The target was a DUF1380 domain-containing protein from Hafnia, and the sequence used may represent just one of its domains.

Target sequence: MYGKVNEVCAKLLREFSPQDNIALLIWTPLAVEEFSEDLDPTKEEVLYILQEIGETDEDAHQRYGIGETFVRETLAMYREEQQNQKAITVPYELLSALIPYIDAGMAQAAQKGNGVPLDGDYLRLERLNALLAMG

The starting design was a 71-residue minibinder: QDEEREIERLEDRIAYLKISILEFEQQMREAVDGAANPEERAEIFRYFSFRINFYQRQLERAEEALEEAQQ

Predicted starting complex, target first:
């Protein structure tokens, strides 16, 4: 459960009777910051992790635990994802000239059975060829 | 135009997330098969499951955002 205080309160009243006895553990941006202080998280990163804490299901909470390790690993994953989403501009001729070598390399790896390309690698090549065909 | 750009961005993100999940699933299967004992196998499963779950949540959010943008 994650959101503004009024939204969270509304969800609680929908899920529970007013006479129910419940216990709540509340996470705030400050707690996330304290567990990751040496990594200098931005405000955006802190709120992202807080959302992950609130939206991680009960089975995942029981399996992984929610604490310092979860906060720090989630931050590392978020930063890695942001890096992987970076785009660059590449001249068409430069990239198209290299495609035959990529094709040959993947075909050779598949034939030898060592370092076999993953399904994701074939999908990446398909996307790349589609982009080149549009240009 | 801004809505069309948002849809294109979301579609690209969805494709990226799907590829990432497939890649982690394949890596997990290979690593589990190479595990020397049950403790190592459990640790490998924990490592990859955390990452797969992370990307699955992002994929769900991106798919919901795309559906809303198309309405």
């Amino acid at each position: 459960m994650y959101g503004k205080v009024n939204e969270v309160c509304a969800k609680l009243l929908r899920e529970f009777s007013p006479q129910d006895n419940i216990a709540l553990l509340i996470w705030t941006p400050l707690a996330v910051e304290e567990f990751s202080e040496d990594l200098d998280p931005t405000k955006e990163e802190v709120l992202y992790i807080l959302q992950e804490i609130g939206e991680t299901d009960e089975d995942a909470h029981q399996r992984y635990g929610i604490g310092e390790t979860f906060v720090r690993e989630t931050l590392a994953m978020y930063r890695e994802e942001q890096q992987n989403q970076k785009a660059i501009t590449v001249p068409y001729e430069l990239l198209s000239a290299l495609i035959p070598y990529i094709d040959a390399g993947m075909a050779q790896a598949a034939q030898k059975g060592n370092g076999v390309p993953l399904d994701g690698d074939y999908l990446r090549l398909e996307r790349l060829n589609a982009l080149l065909a549009m240009g | 135009q801004d809505e069309e750009r948002e849809i294109e961005r979301l579609e690209d993100r969805i494709a990226y997330l799907k590829i990432s999940i497939l890649e982690f699933e394949q890596q997990m299967r290979e690593a589990v098969d190479g595990a020397a004992n049950p403790e190592e196998r459990a640790e490998i499963f924990r490592y990859f499951s955390f990452r797969i779950n992370f990307y699955q949540r992002q994929l769900e959010r991106a798919e919901e955002a795309l559906e809303e943008a198309q309405q």

The site was mostly helical. One part, spanning target Y48 to Q85, mixed aromatic and nonpolar side chains with many glutamates and faced mainly the binder's second helix. The other, from target L118 to R127, faced the first helix, which also reached target E81 and Q85.

Every structure and every gain or loss in binding described here came from computation, and none was checked by experiment. Each mutant was made from the best design so far and compared with it. Mutations always refer to the binder.

## Mutant 1

R13L+A15I+Y16L+E23L was predicted to be harmful and was dropped. No reliable pose emerged. In the starting design, binder R13 had formed a salt bridge with target E81, binder Y16 a hydrogen bond with target N84, and binder E23 a salt bridge with target R124. Leucine can make none of these, which may explain the result, although no one mutation could be blamed.

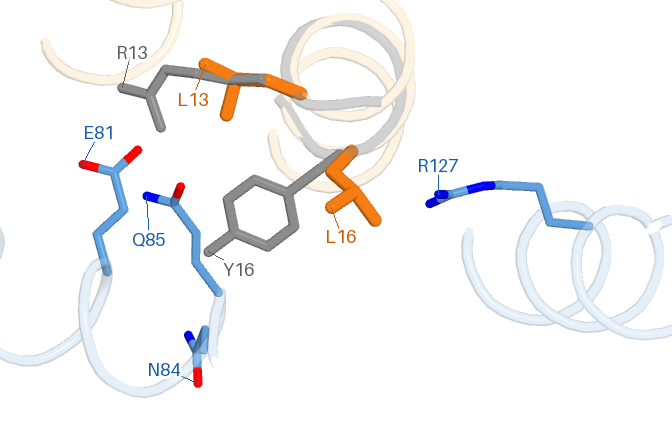
Y16L and R13L, laid onto the earlier pose near target E81, N84, Q85 and R127, with old side chains gray, new ones orange and target residues blue. Only one of the repeated predictions is pictured each time, with dashes for its possible hydrogen bonds; the description keeps to bonds found in a majority of the models.

## Mutant 2

With E23P+E30M+F50Y+R57E, the design was expected to be a weaker binder, and it was set aside. Its placement on the target was uncertain. Proline tends to disrupt a helix, and R57E put a negative charge where arginine had paired with target E52. Either could have hurt, as could adding a hydroxyl to binder F50 in its snug setting.

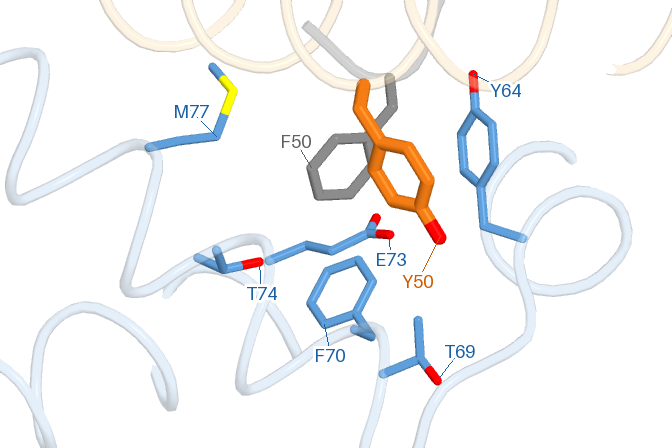
F50Y, laid onto the earlier pose among target Y64, F70, E73 and M77.

## Mutant 3

L22M+F50L was predicted to be harmless but brought no gain, so it was not kept. Binder L50 still packed against target F70, E73 and M77, while losing the phenylalanine's contact with target Y64. Binder M22 reached target D119. A smaller nonpolar side chain thus seemed tolerable at position 50, at least in this pairing.

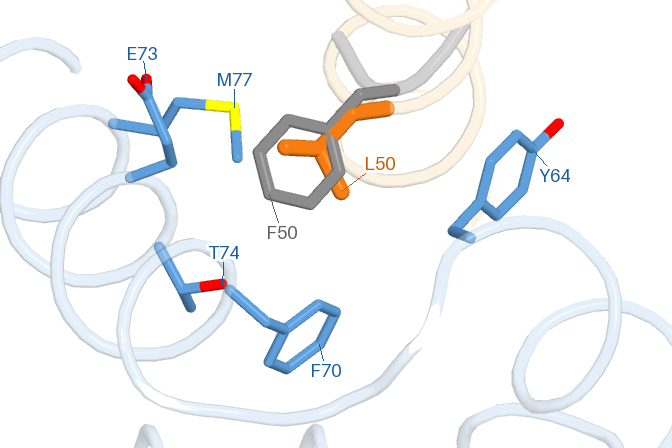
F50L beside target Y64, F70, E73 and M77.

## Mutant 4

Y16M+R46Y left the predicted binding about the same and was not adopted. In the first helix, methionine gave up the tyrosine's contacts with target E81, N84 and Q85. In the second, binder Y46 lay against target Y64 much as arginine had. The contacts of binder Y16 therefore looked dispensable, unless other changes had compensated.

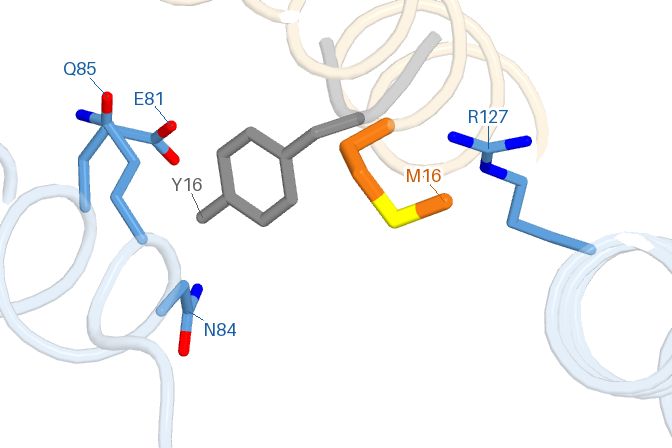
Y16M near target E81, N84, Q85 and R127.

## Mutant 5

V32L was predicted to be harmless, with no benefit to carry forward. Neither valine nor leucine made lasting contact with the target from this first-helix position, so the extra carbon had nothing there to pack against.

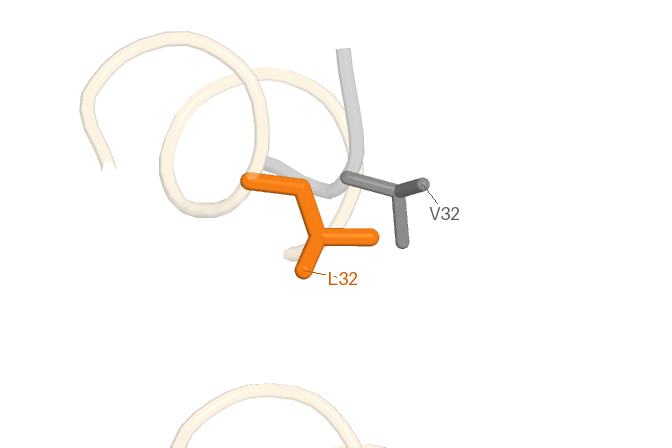
V32L, with no target residue close enough to draw.

## Mutant 6

E23D+R46N+S49T was expected to be a stronger binder and became the best design so far. Binder E23 had paired with target R124 but also sat near the like charge of target D121. The shorter aspartate kept the salt bridge and the packing on target L118 without that close approach, a plausible source of the gain.

In the second helix, binder T49 hydrogen-bonded to target Y64, while binder N46 only grazed target R63 and Y64. The separate contributions remained unknown.

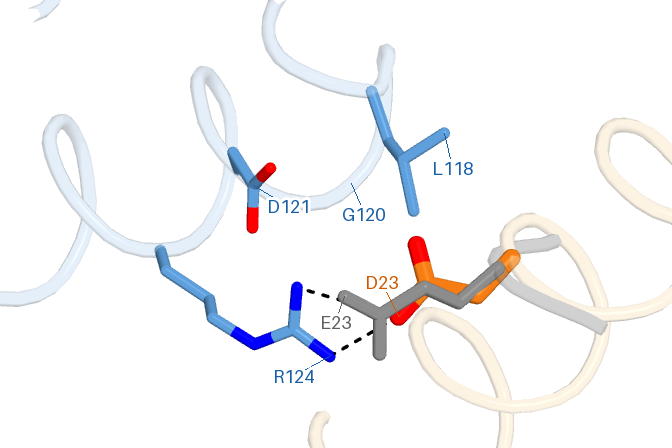
E23D among target L118, G120, D121 and R124.

## Mutant 7

D12K+D23Y+F50L+Q58T was predicted to be very harmful and was discarded. There was no trustworthy pose to inspect. D12K and D23Y removed the acidic partners of target R127 and R124, and Q58T shortened a side chain that had hydrogen-bonded to target Y48 and E52. F50L, tolerated in mutant 3, was a less likely culprit.

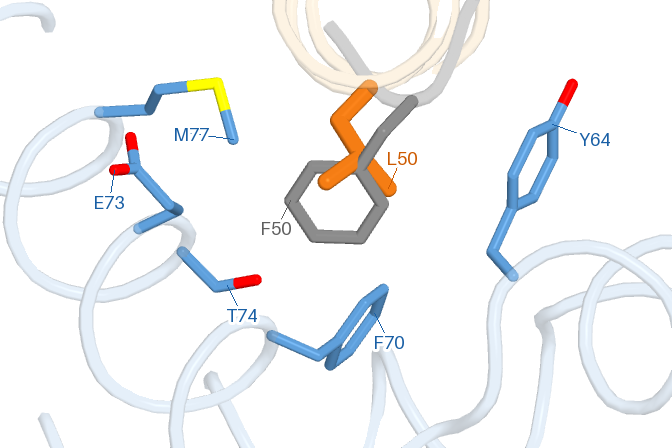
F50L with target Y64, F70, E73 and M77.

## Mutant 8

A much weaker binder was expected from R13L+R61H, which went no further. It could not be placed reliably on the target. Binder R13 had formed a salt bridge with target E81, and binder R61 with target E52 and E55. Leucine is uncharged and histidine is shorter and mostly neutral, so both helices probably lost an attraction to this acidic surface.

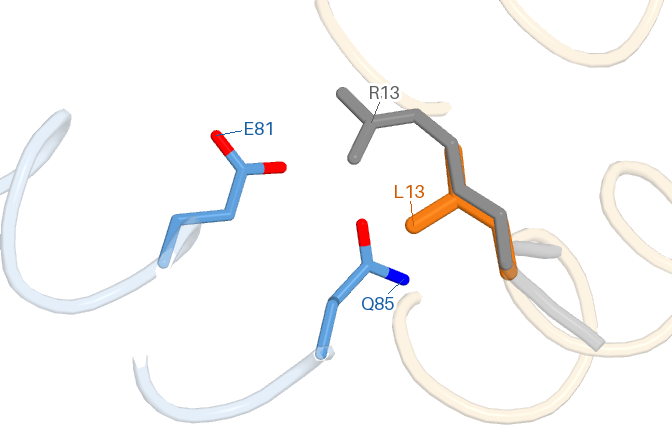
R13L, laid onto the earlier pose near target E81 and Q85.

## Mutant 9

R13M+Q26N was predicted to be strongly harmful and was rejected. Again the pose was unresolved. Methionine offers much of arginine's length but no charge for target E81. Asparagine may have been too short to preserve binder Q26's hydrogen bond to the backbone of target D119. Every mutant lacking binder R13 had fared poorly, but each carried other mutations too.

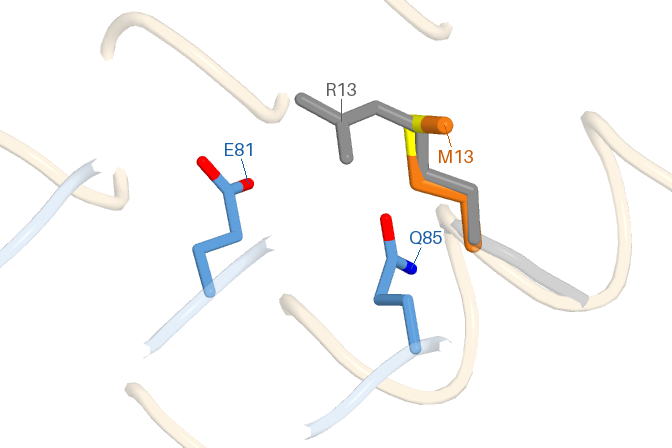
R13M, laid onto the earlier pose beside target E81 and Q85.

## Mutant 10

S20K was predicted to be helpful and was carried forward. The serine in the first helix had made no lasting contact, and the lysine only brushed target E81 and R124. Elsewhere, binder Q26 gained packing on target D119, and binder Y55 on target E81. Added positive charge may have suited the acidic target, but the lysine's own contacts did not explain the gain.

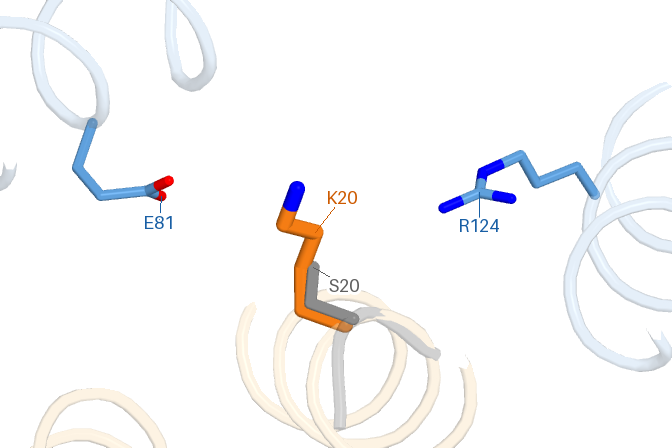
S20K near target E81 and R124.

## Mutant 11

For R51K+E64K, predicted binding was essentially unchanged, and neither mutation was retained. Binder K51 rested on target M77 as arginine had, consistent with both having a long hydrocarbon stem. Binder position 64 stayed clear of the target with either charge.

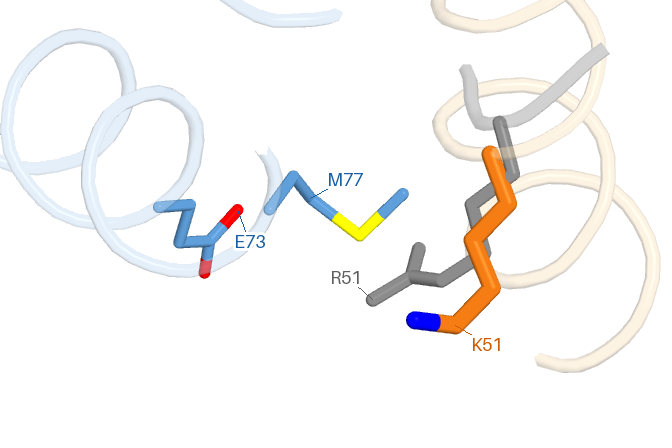
R51K beside target E73 and M77.

## Mutant 12

L22Y was expected to make a weaker binder, so leucine stayed. The tyrosine kept the packing on target D119 and added target L123, but binder Q27 lost touch with target L118, and binder R57 lost packing on target E55. The bulky ring may have shifted the fit, whereas the flexible methionine of mutant 3 had been tolerated.

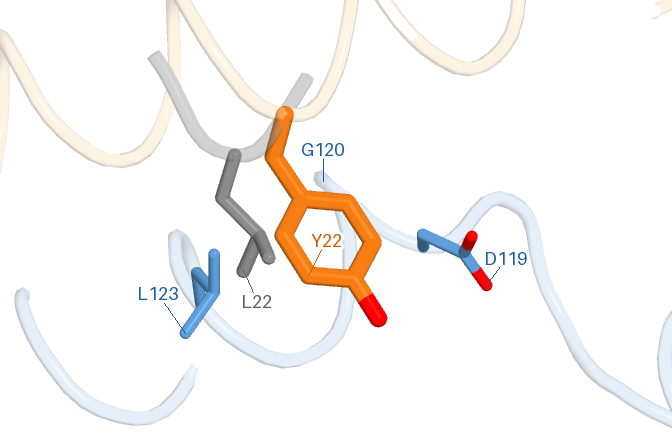
L22Y against target D119, G120 and L123.

## Mutant 13

D2P was predicted to be harmless, though no improvement, and was left behind. Neither residue engaged the target. Proline is usually accommodated at the start of a helix, where its missing backbone NH costs little.

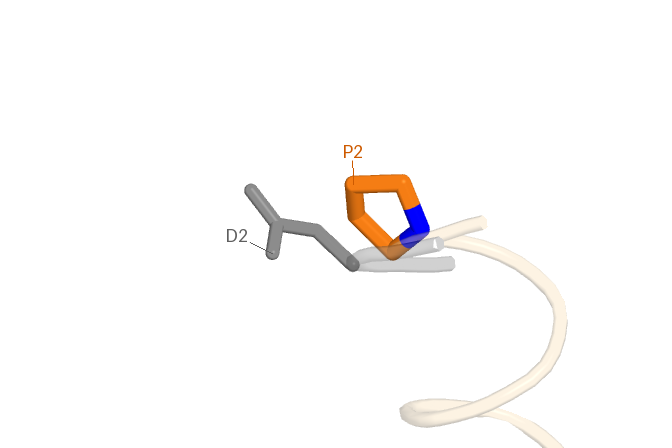
D2P, with no target residue near enough to show.

## Mutant 14

D12L+A15E+Q27L+N53D was predicted to be helpful, and the whole set entered the best design so far. Binder A15 had scarcely reached target R127, but glutamate formed a salt bridge with it. Likewise, binder N53 had only skimmed target Y64, whereas aspartate hydrogen-bonded to it and paired with target R63.

Binder L27 packed on target L118 as glutamine had, binder L12 made no lasting contact, and binder T49 and F50 lost their hydrogen bonds to target Y64. Matching acids to the target's arginines was the likeliest explanation, although no mutation was tested alone.

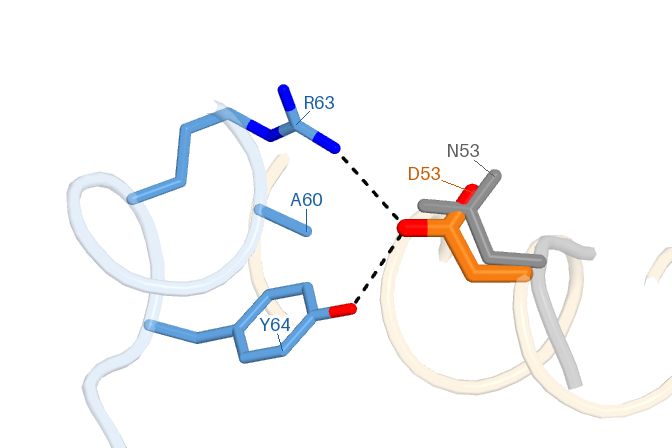
N53D next to target A60, R63 and Y64.

## Mutant 15

Y16K+Q26A was expected to be a far weaker binder and was abandoned. Binder K16 only grazed target N84, where tyrosine had hydrogen-bonded to target E81 and N84. Binder A26 lost the glutamine's packing on target L118 and its bond to the backbone of target D119. Since mutant 4 had tolerated losing the tyrosine, suspicion fell on Q26A, or on placing lysine's positive charge near target R127.

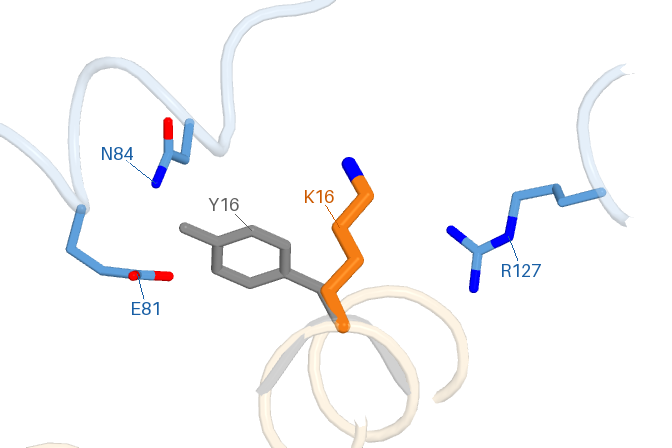
Y16K near target E81, N84 and R127.

## Mutant 16

F50H+Y55M was predicted to be harmful and was not kept. Binder H50 gained a hydrogen bond to target E73 but no longer packed on target M77. Binder M55 lost the tyrosine's contacts with target M77 and E81, and the salt bridge from binder R51 to target E73 disappeared. The new hydrogen bond apparently did not make up for these losses.

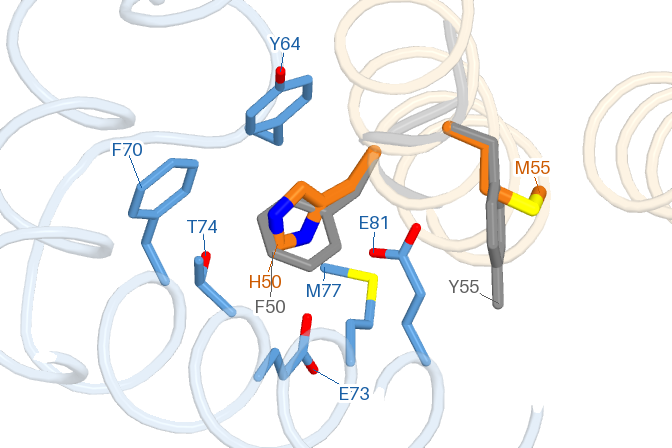
F50H and Y55M with target Y64, F70, E73, M77 and E81.

## Mutant 17

A stronger binder was expected from Y16M+F24L, and it took over as the best design so far. Binder M16 packed on target R127, leaving target E81 and N84, which the tyrosine had contacted. Binder R13 regained its salt bridge to target E81 and hydrogen bond to target Q85, which had lapsed in the preceding best design.

Binder position 24 touched the target with neither side chain. Y16M had brought no gain in mutant 4, so the benefit may have depended on the surrounding sequence or on an indirect effect of F24L.

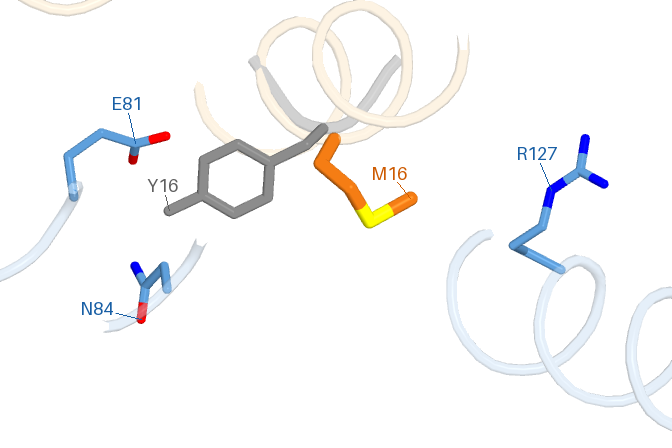
Y16M among target E81, N84 and R127.

## Mutant 18

F54Y was predicted to be harmless, with no advantage, so phenylalanine remained. The tyrosine still packed on target Y48, T74 and M77, and added hydrogen bonds to target Y48 and the backbone of target Y78. A hydroxyl must shed water to make such bonds, which may have cancelled their benefit.

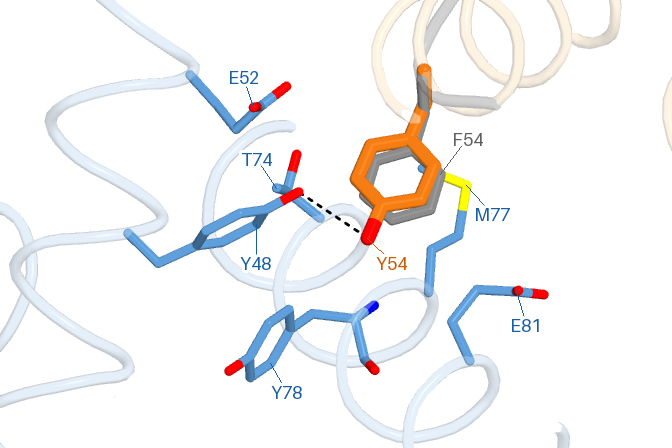
F54Y among target Y48, E52, T74, M77 and Y78.

## Mutant 19

D23Y was predicted to be very harmful and was rejected. Tyrosine preserved the packing on target L118 but lost the salt bridge to target R124. Tested alone, it suggested that this position needed a compact acid, and it offered a possible explanation for mutant 7. Lost charge and added bulk could both have contributed.

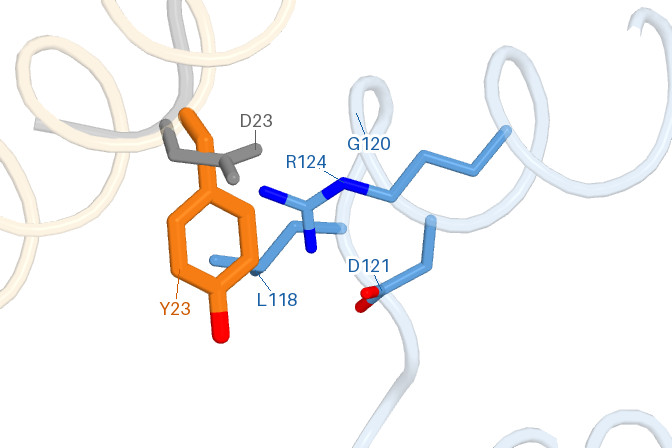
D23Y beside target L118, G120, D121 and R124.

## The final design

The best design overall was mutant 17, which had a confidently modelled interface and was expected to be a much stronger binder than the starting design. It carried D12L+A15E+Y16M+S20K+E23D+F24L+Q27L+R46N+S49T+N53D.

Final sequence: QDEEREIERLELRIEMLKIKILDLEQLMREAVDGAANPEERAEIFNYFTFRIDFYQRQLERAEEALEEAQQ

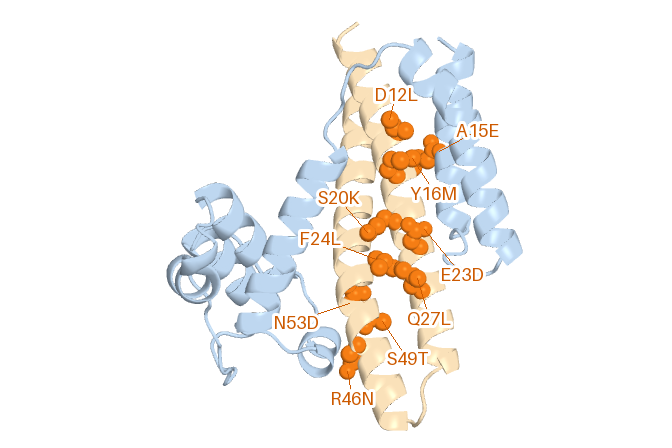
The final complex, with the target pale blue, the binder pale orange and side chains that differ from the start shown as orange spheres.

## What the predictions favored

The predictions favored a nonpolar center surrounded by matched charges. Binder F50 and F54 covered the patch around target Y48, Y64, F70 and M77, with leucine tolerated at 50 and tyrosine at 54. Binder I19, never varied, packed on target G120, L123 and R124. Binder Q26 and L27 met target L118, with the glutamine also reaching the backbone of target D119.

Acids suited the positions facing the target's arginines: binder D23 for target R124, binder E15 for target R127 and binder D53 for target R63. Position 23 had the clearest evidence, as the others changed only in a group. The target's glutamates were met by arginines: binder R13 for target E81, and binder R57 and R61 for the area around target E52 and E55. Lysine at binder position 20 also helped in the predictions, for less obvious reasons.

The predictions argued against tyrosine at binder positions 22 and 23. With less certainty, since the mutations came in combinations, they also disfavored replacing binder R13, R57 or R61, shortening binder Q26, placing lysine at 16, and pairing histidine at 50 with the loss of binder Y55. Extra contacts alone did not ensure stronger predicted binding.